# Nanobody design against a Sulfobacillus sulfur carrier protein

The target was the molybdopterin synthase sulfur carrier subunit from Sulfobacillus.

Target sequence: MAQSPAPITVLFFSFAADRMNARQKTFDVDAPVSLGTFYEEWLKPQLHEPFSRWLFSVNQEWADADTPVKGGDEVAVIPPVSGG

Starting nanobody, numbered sequentially along the chain: QVQLVESGGGSVQPGGSLRLSCVVSGYTILAFDIGWFRQVPGKGLEWVSGIRPSTGRTYYADSVKGRFTISQDNAKNTVYLQMNSLKPEDTAMYYCAALRLDTEYFELDLYWGKGTQVTVSS

All structures and effects on binding described here were computed, not measured.

## Around the target's W62

Round 1 combined I51V in CDR2 with L99N and L108R in CDR3. I51 had only grazed the target's W62, L99 had rested against it, and L108 had covered the target's F13 and I78. The model said these changes greatly weakened the interface, so the starting nanobody remained the working design. The variant could not be placed reliably. Polar groups facing hydrophobic side chains were a plausible cause, though no single change could be blamed.

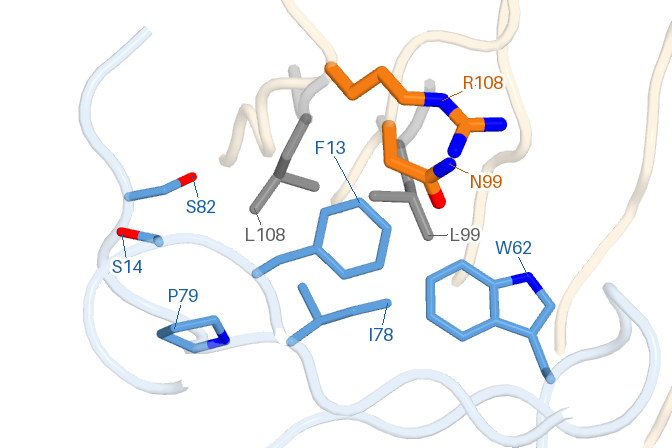
L99N and L108R overlaid on the earlier pose near target F13, W62 and I78, with old side chains gray, new ones orange and target residues blue. Throughout, dashed lines are the polar contacts of just the one model drawn; the discussion ignores those that don't recur across predictions.

Round 2 made D33S in CDR1, where the aspartate had lain against target W62. With this change, binding was predicted to improve, and S33 entered the working design. It formed a backbone hydrogen bond to W62, and the binder's L110 also reached that residue, although its R57 lost a salt bridge to target E61. A small, neutral side chain probably fitted better beside that acidic residue.

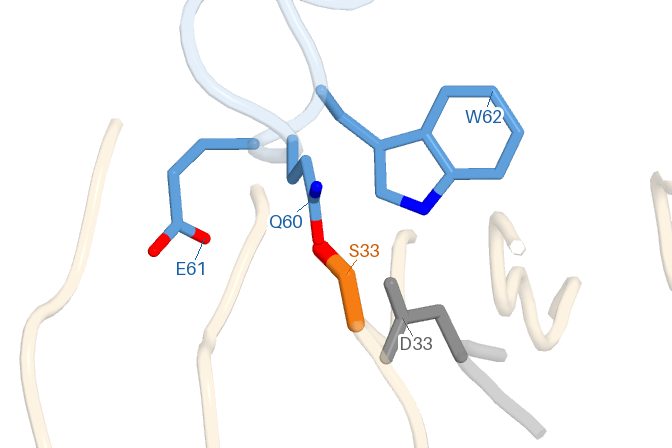
D33S beside target Q60, E61 and W62.

Round 3 paired S33T with G35S in CDR1. S33 had held the backbone bond to target W62, which G35 scarcely reached. The computed binding call was a large loss, and both changes were dropped. No dependable pose emerged. Each change added bulk near W62, so crowding at either site may have been responsible.

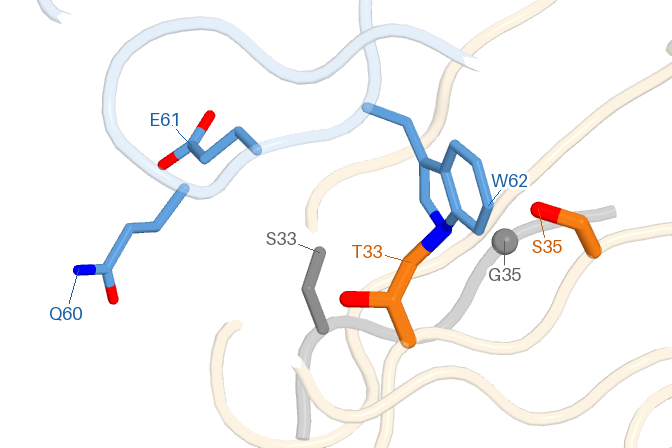
S33T and G35S with target Q60, E61 and W62.

Round 4 tried G35F with R52Y. G35 had made little contact, whereas R52 in CDR2 had a salt bridge to target E61 and a hydrogen bond to the backbone of target Q60. The model indicated a much weaker interface, and the pair was discarded. F35 met target L55 and W62, and Y52 hydrogen-bonded to Q60 and W62. However, the pose shifted, and W62 lost its backbone bond with the binder's S33 and its packing with framework residues F37 and W47. The new rings apparently did not repay that disruption and the missing charge.

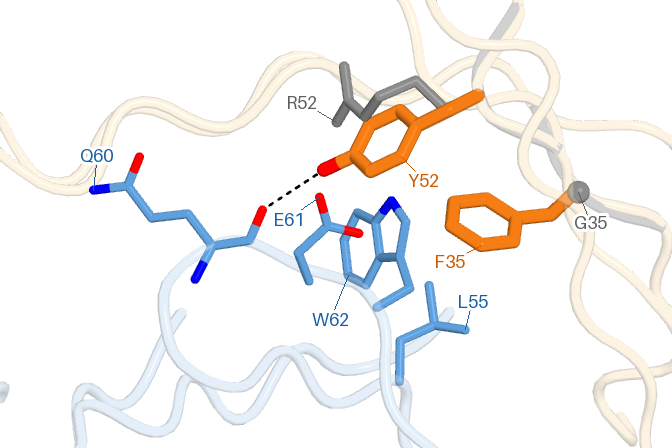
G35F and R52Y near target L55, Q60, E61 and W62, with the old binder overlaid on the new pose.

Round 5 introduced L99P, replacing a leucine that had touched target W62 and I78. With proline there, binding was expected to weaken sharply, so L99 stayed. The variant had no trustworthy placement. Proline offers less hydrophobic reach and restricts the backbone, and either effect could have unsettled CDR3.

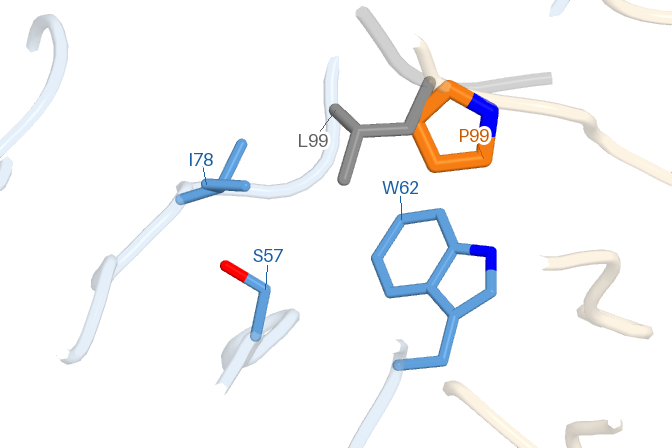
L99P near target S57, W62 and I78.

## CDR3 and the target's strands

Round 6 made T103Y, where the threonine had contacted target L11 and E74, both on strands. The predicted effect on binding was a loss, and the change was set aside. Tyrosine kept both contacts, reached target Q60 and hydrogen-bonded to E74. These added contacts did not explain the result, although the site may have suited a smaller residue.

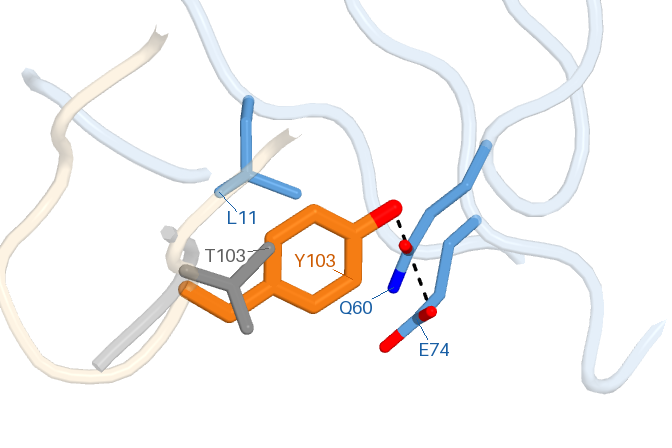
T103Y with target L11, Q60 and E74.

Round 7 tested D109Y at a CDR3 position with no lasting target contact. The model said it strengthened the interface, and Y109 was carried forward. The tyrosine made no consistent contact either, so any benefit was presumably indirect, perhaps through loop shape or the removal of a negative charge.

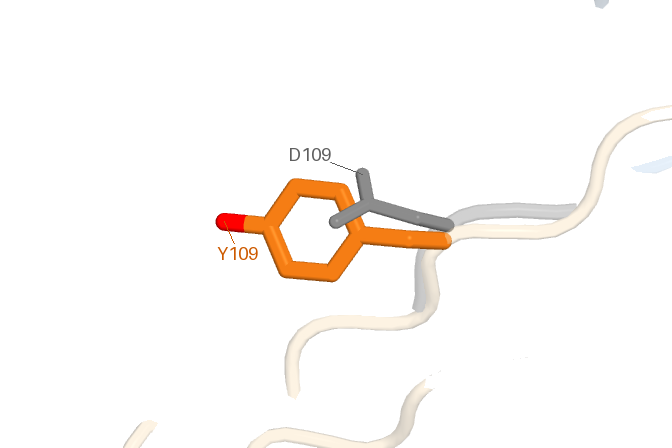
D109Y, with no target residue close enough to draw.

Round 8 made L108F, enlarging a side chain that had sat on target F13 and I78. With phenylalanine in place, predicted binding stayed about the same, and L108 was retained. The ring kept both partners and extended to target P79, V81, S82 and G83. Reaching toward the target's C-terminal tail seemed to add little once the hydrophobic patch was covered.

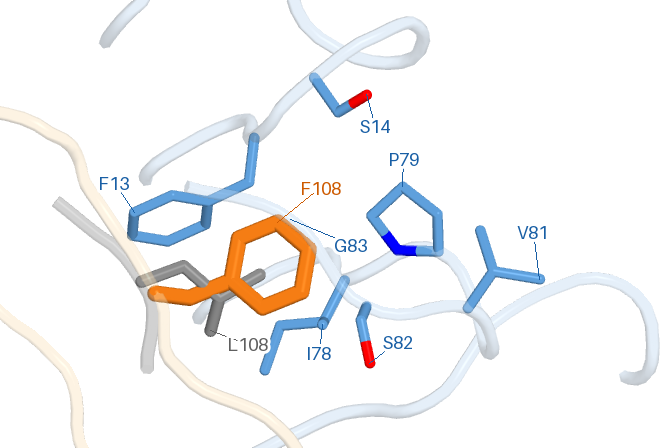
L108F among target F13, I78, P79, V81, S82 and G83.

Round 9 combined T103P and F106G. T103 had touched target L11, while F106 had spread across target L11, R23 and Q24. The computed call was a loss of binding, and neither was kept. P103 leaned on target Q60, and G106 merely brushed target F13. Losing the aromatic ring was a likely cost, but its effect could not be separated from the proline's.

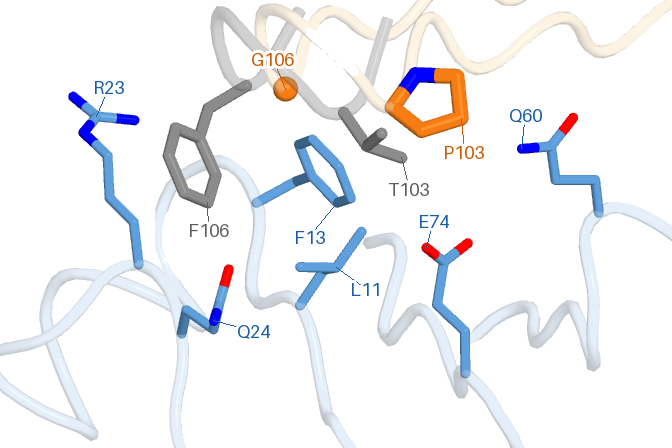
T103P and F106G near target L11, F13, R23, Q24 and Q60.

## The target's Q60 to W62 loop and its neighbours

Round 10 brought together Y59K in CDR2 and A97L in CDR3. Y59 had rested on target E61, and A97 had hardly reached target W62. According to the model, the pair strengthened the interface, and both joined the working design. L97 packed against W62 and made a backbone hydrogen bond to it, while K59 only skimmed the target. Elsewhere, the binder's L45 met target L55 and its R57 regained the E61 salt bridge, though its W112 lost contacts. Fuller packing around W62 may have helped, but neither change was tested alone.

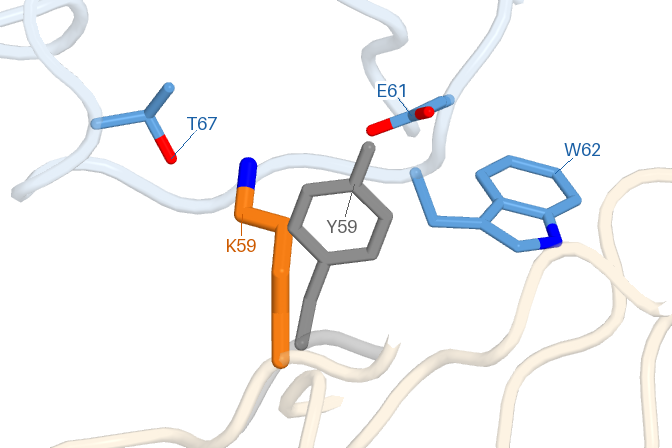
Y59K near target E61, W62 and T67.

Round 11 paired T58A in CDR2 with L101I in CDR3. T58 had no regular partner, and L101 had touched target F13 and Q60. With both introduced, binding was expected to remain much the same, so the working design stood. A58 stayed out of contact, while I101 kept F13 and made a backbone hydrogen bond to Q60, suggesting a roughly even exchange.

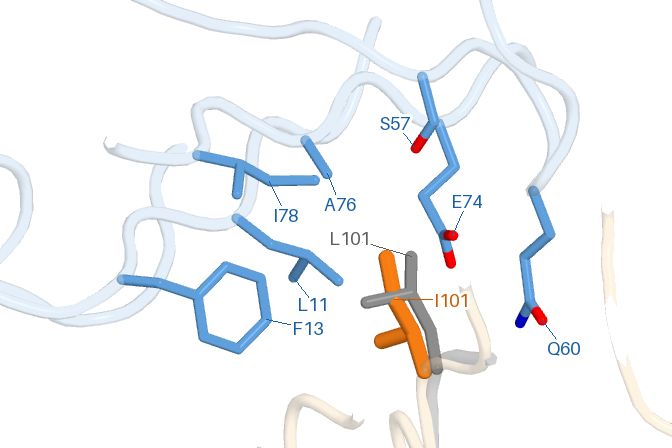
L101I among target L11, F13, Q60 and I78.

Round 12 tried L101I alone, again replacing the leucine against target F13 and Q60. The predicted binding was essentially unchanged, and L101 remained. Isoleucine still lay on F13, while the binder's F106 lost touch with target L11. Either aliphatic side chain appeared adequate here.

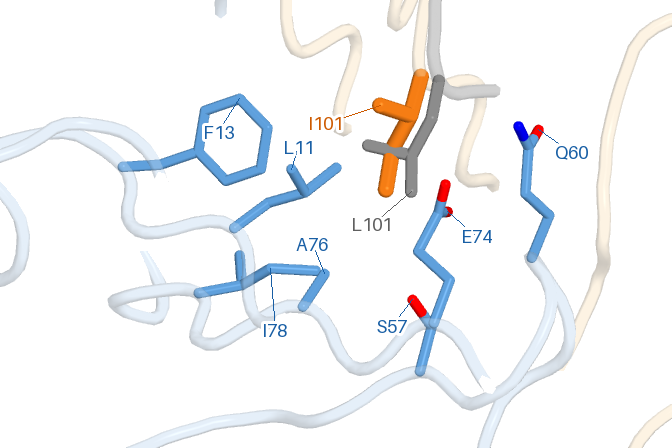
L101I as a single change, with target L11, F13, Q60 and I78.

Round 13 introduced T103S, Y105R and F106Y in CDR3. T103 had contacted target L11 and E74, Y105 had no steady partner, and F106 had covered target L11, R23 and Q24. The model said the set strengthened the interface, and all three were adopted. S103 hydrogen-bonded to target Q60 and E74. Y106 bonded to the backbone of target F12 and packed against F12, F13 and R23, while R105 found no lasting contact. The binder's L101 also gained L11 and a backbone bond to Q60. Well-placed hydroxyls were a plausible explanation, though the credit belonged to the set.

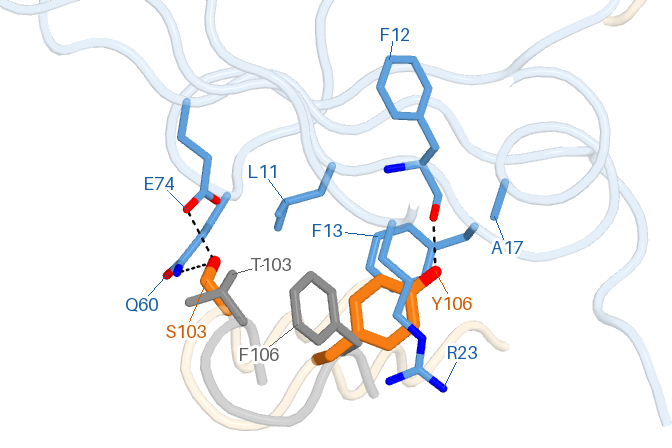
T103S and F106Y with target L11, F12, F13, R23, Q60 and E74.

Round 14 made R57Y in CDR2, where the arginine had formed a salt bridge to target E61. With tyrosine substituted, modelled binding stayed about level, and R57 was kept. Y57 made no stable contact, and a bridge that the binder's K59 had by then formed to E61 also disappeared. The binder's S33 gained a hydrogen bond to E61, which may have compensated.

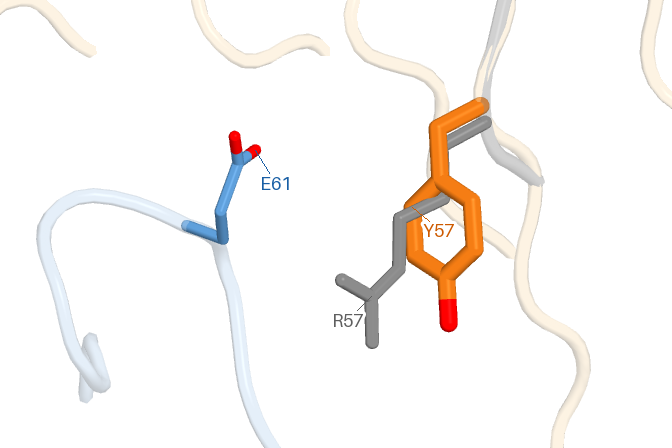
R57Y and target E61.

Round 15 combined R52K with L110V. R52 had bridged to target E61 and bonded to the backbone of target Q60, while L110 had touched target W62. The computed binding call was no real change, and neither was taken up. K52 still lay against E61 but made neither polar link, and the binder's K59 lost its bridge too. V110 kept W62. Individual salt bridges to E61 again looked dispensable.

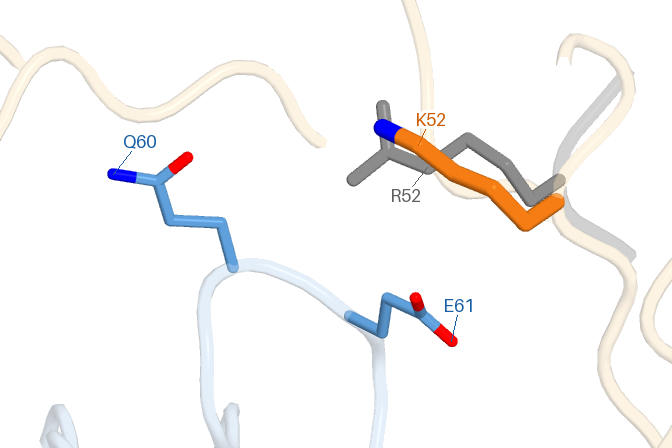
R52K beside target Q60 and E61.

Round 16 tried S33A, L99V and S103G. S33 had touched target E61 and hydrogen-bonded with target W62, L99 had packed against W62, and S103 had bonded to target Q60 and E74. The model reported a weaker interface, so the working design was unchanged. A33 kept its own backbone bond to W62 and V99 still touched that residue, but the bonds from both serine side chains were gone. The missing hydroxyls were a likely cause, though the shorter valine could have contributed.

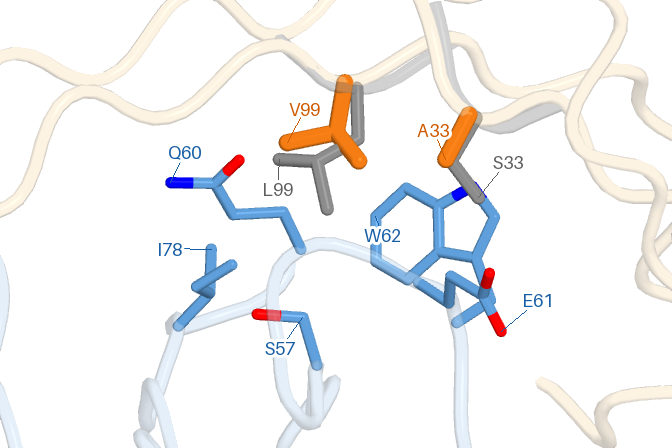
S33A and L99V near target Q60, E61, W62 and I78.

Round 17 made L99I, changing the leucine against target W62. With isoleucine there, binding was predicted to stay about the same, and L99 was retained. I99 preserved the contact, suggesting that a hydrophobic side chain of this size sufficed with either branching pattern.

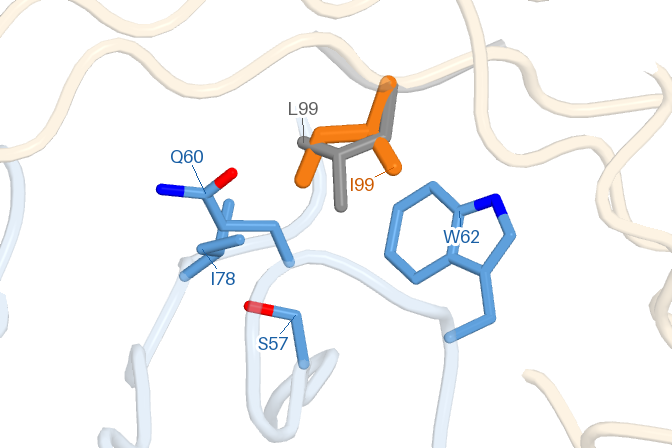
L99I with target S57, Q60, W62 and I78.

## The whole interface

The best design was the one from round 13, carrying D33S, Y59K, A97L, T103S, Y105R, F106Y and D109Y. Its predicted binding was far better than the starting nanobody's, and its interface was modelled with confidence.

Final sequence: QVQLVESGGGSVQPGGSLRLSCVVSGYTILAFSIGWFRQVPGKGLEWVSGIRPSTGRTKYADSVKGRFTISQDNAKNTVYLQMNSLKPEDTAMYYCLALRLDSERYELYLYWGKGTQVTVSS

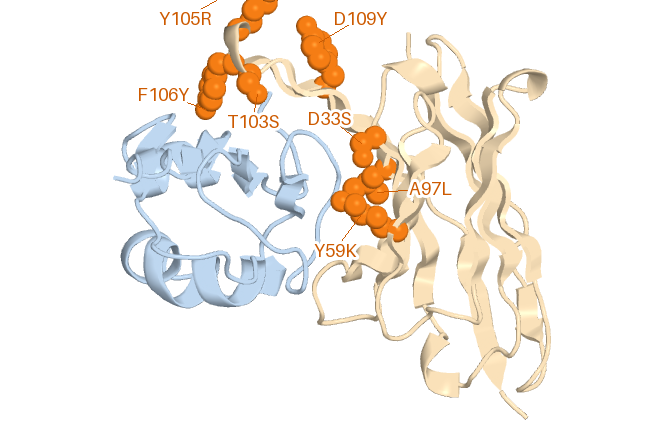
The whole final complex, with the target pale blue, the binder pale orange and side chains that differ from the start as orange spheres.

The predictions favored a hydrophobic surround for target W62, supplied by the binder's F37, L97, L99 and L110, with a small serine at 33 hydrogen-bonding alongside. The binder's F37 and L45 covered target L55, and its L101 and L108 covered the strand patch of target L11, F13 and I78. Isoleucine at 99 or 101 and phenylalanine at 108 were tolerated without gain.

At the edge of that patch, the favored combination had serine at 103 bonding to target Q60 and E74, and tyrosine at 106 bonding to the backbone of target F12. Basic residues at binder positions 52, 57 and 59 faced target E61, although no one salt bridge appeared essential. Tyrosine was preferred to aspartate at 109 despite making no steady contact.

The predictions disfavored proline at 99 and tyrosine at 103. They also went against combinations that enlarged G35, put polar residues at 99 and 108, removed the ring at 106, or stripped the hydroxyls from 33 and 103.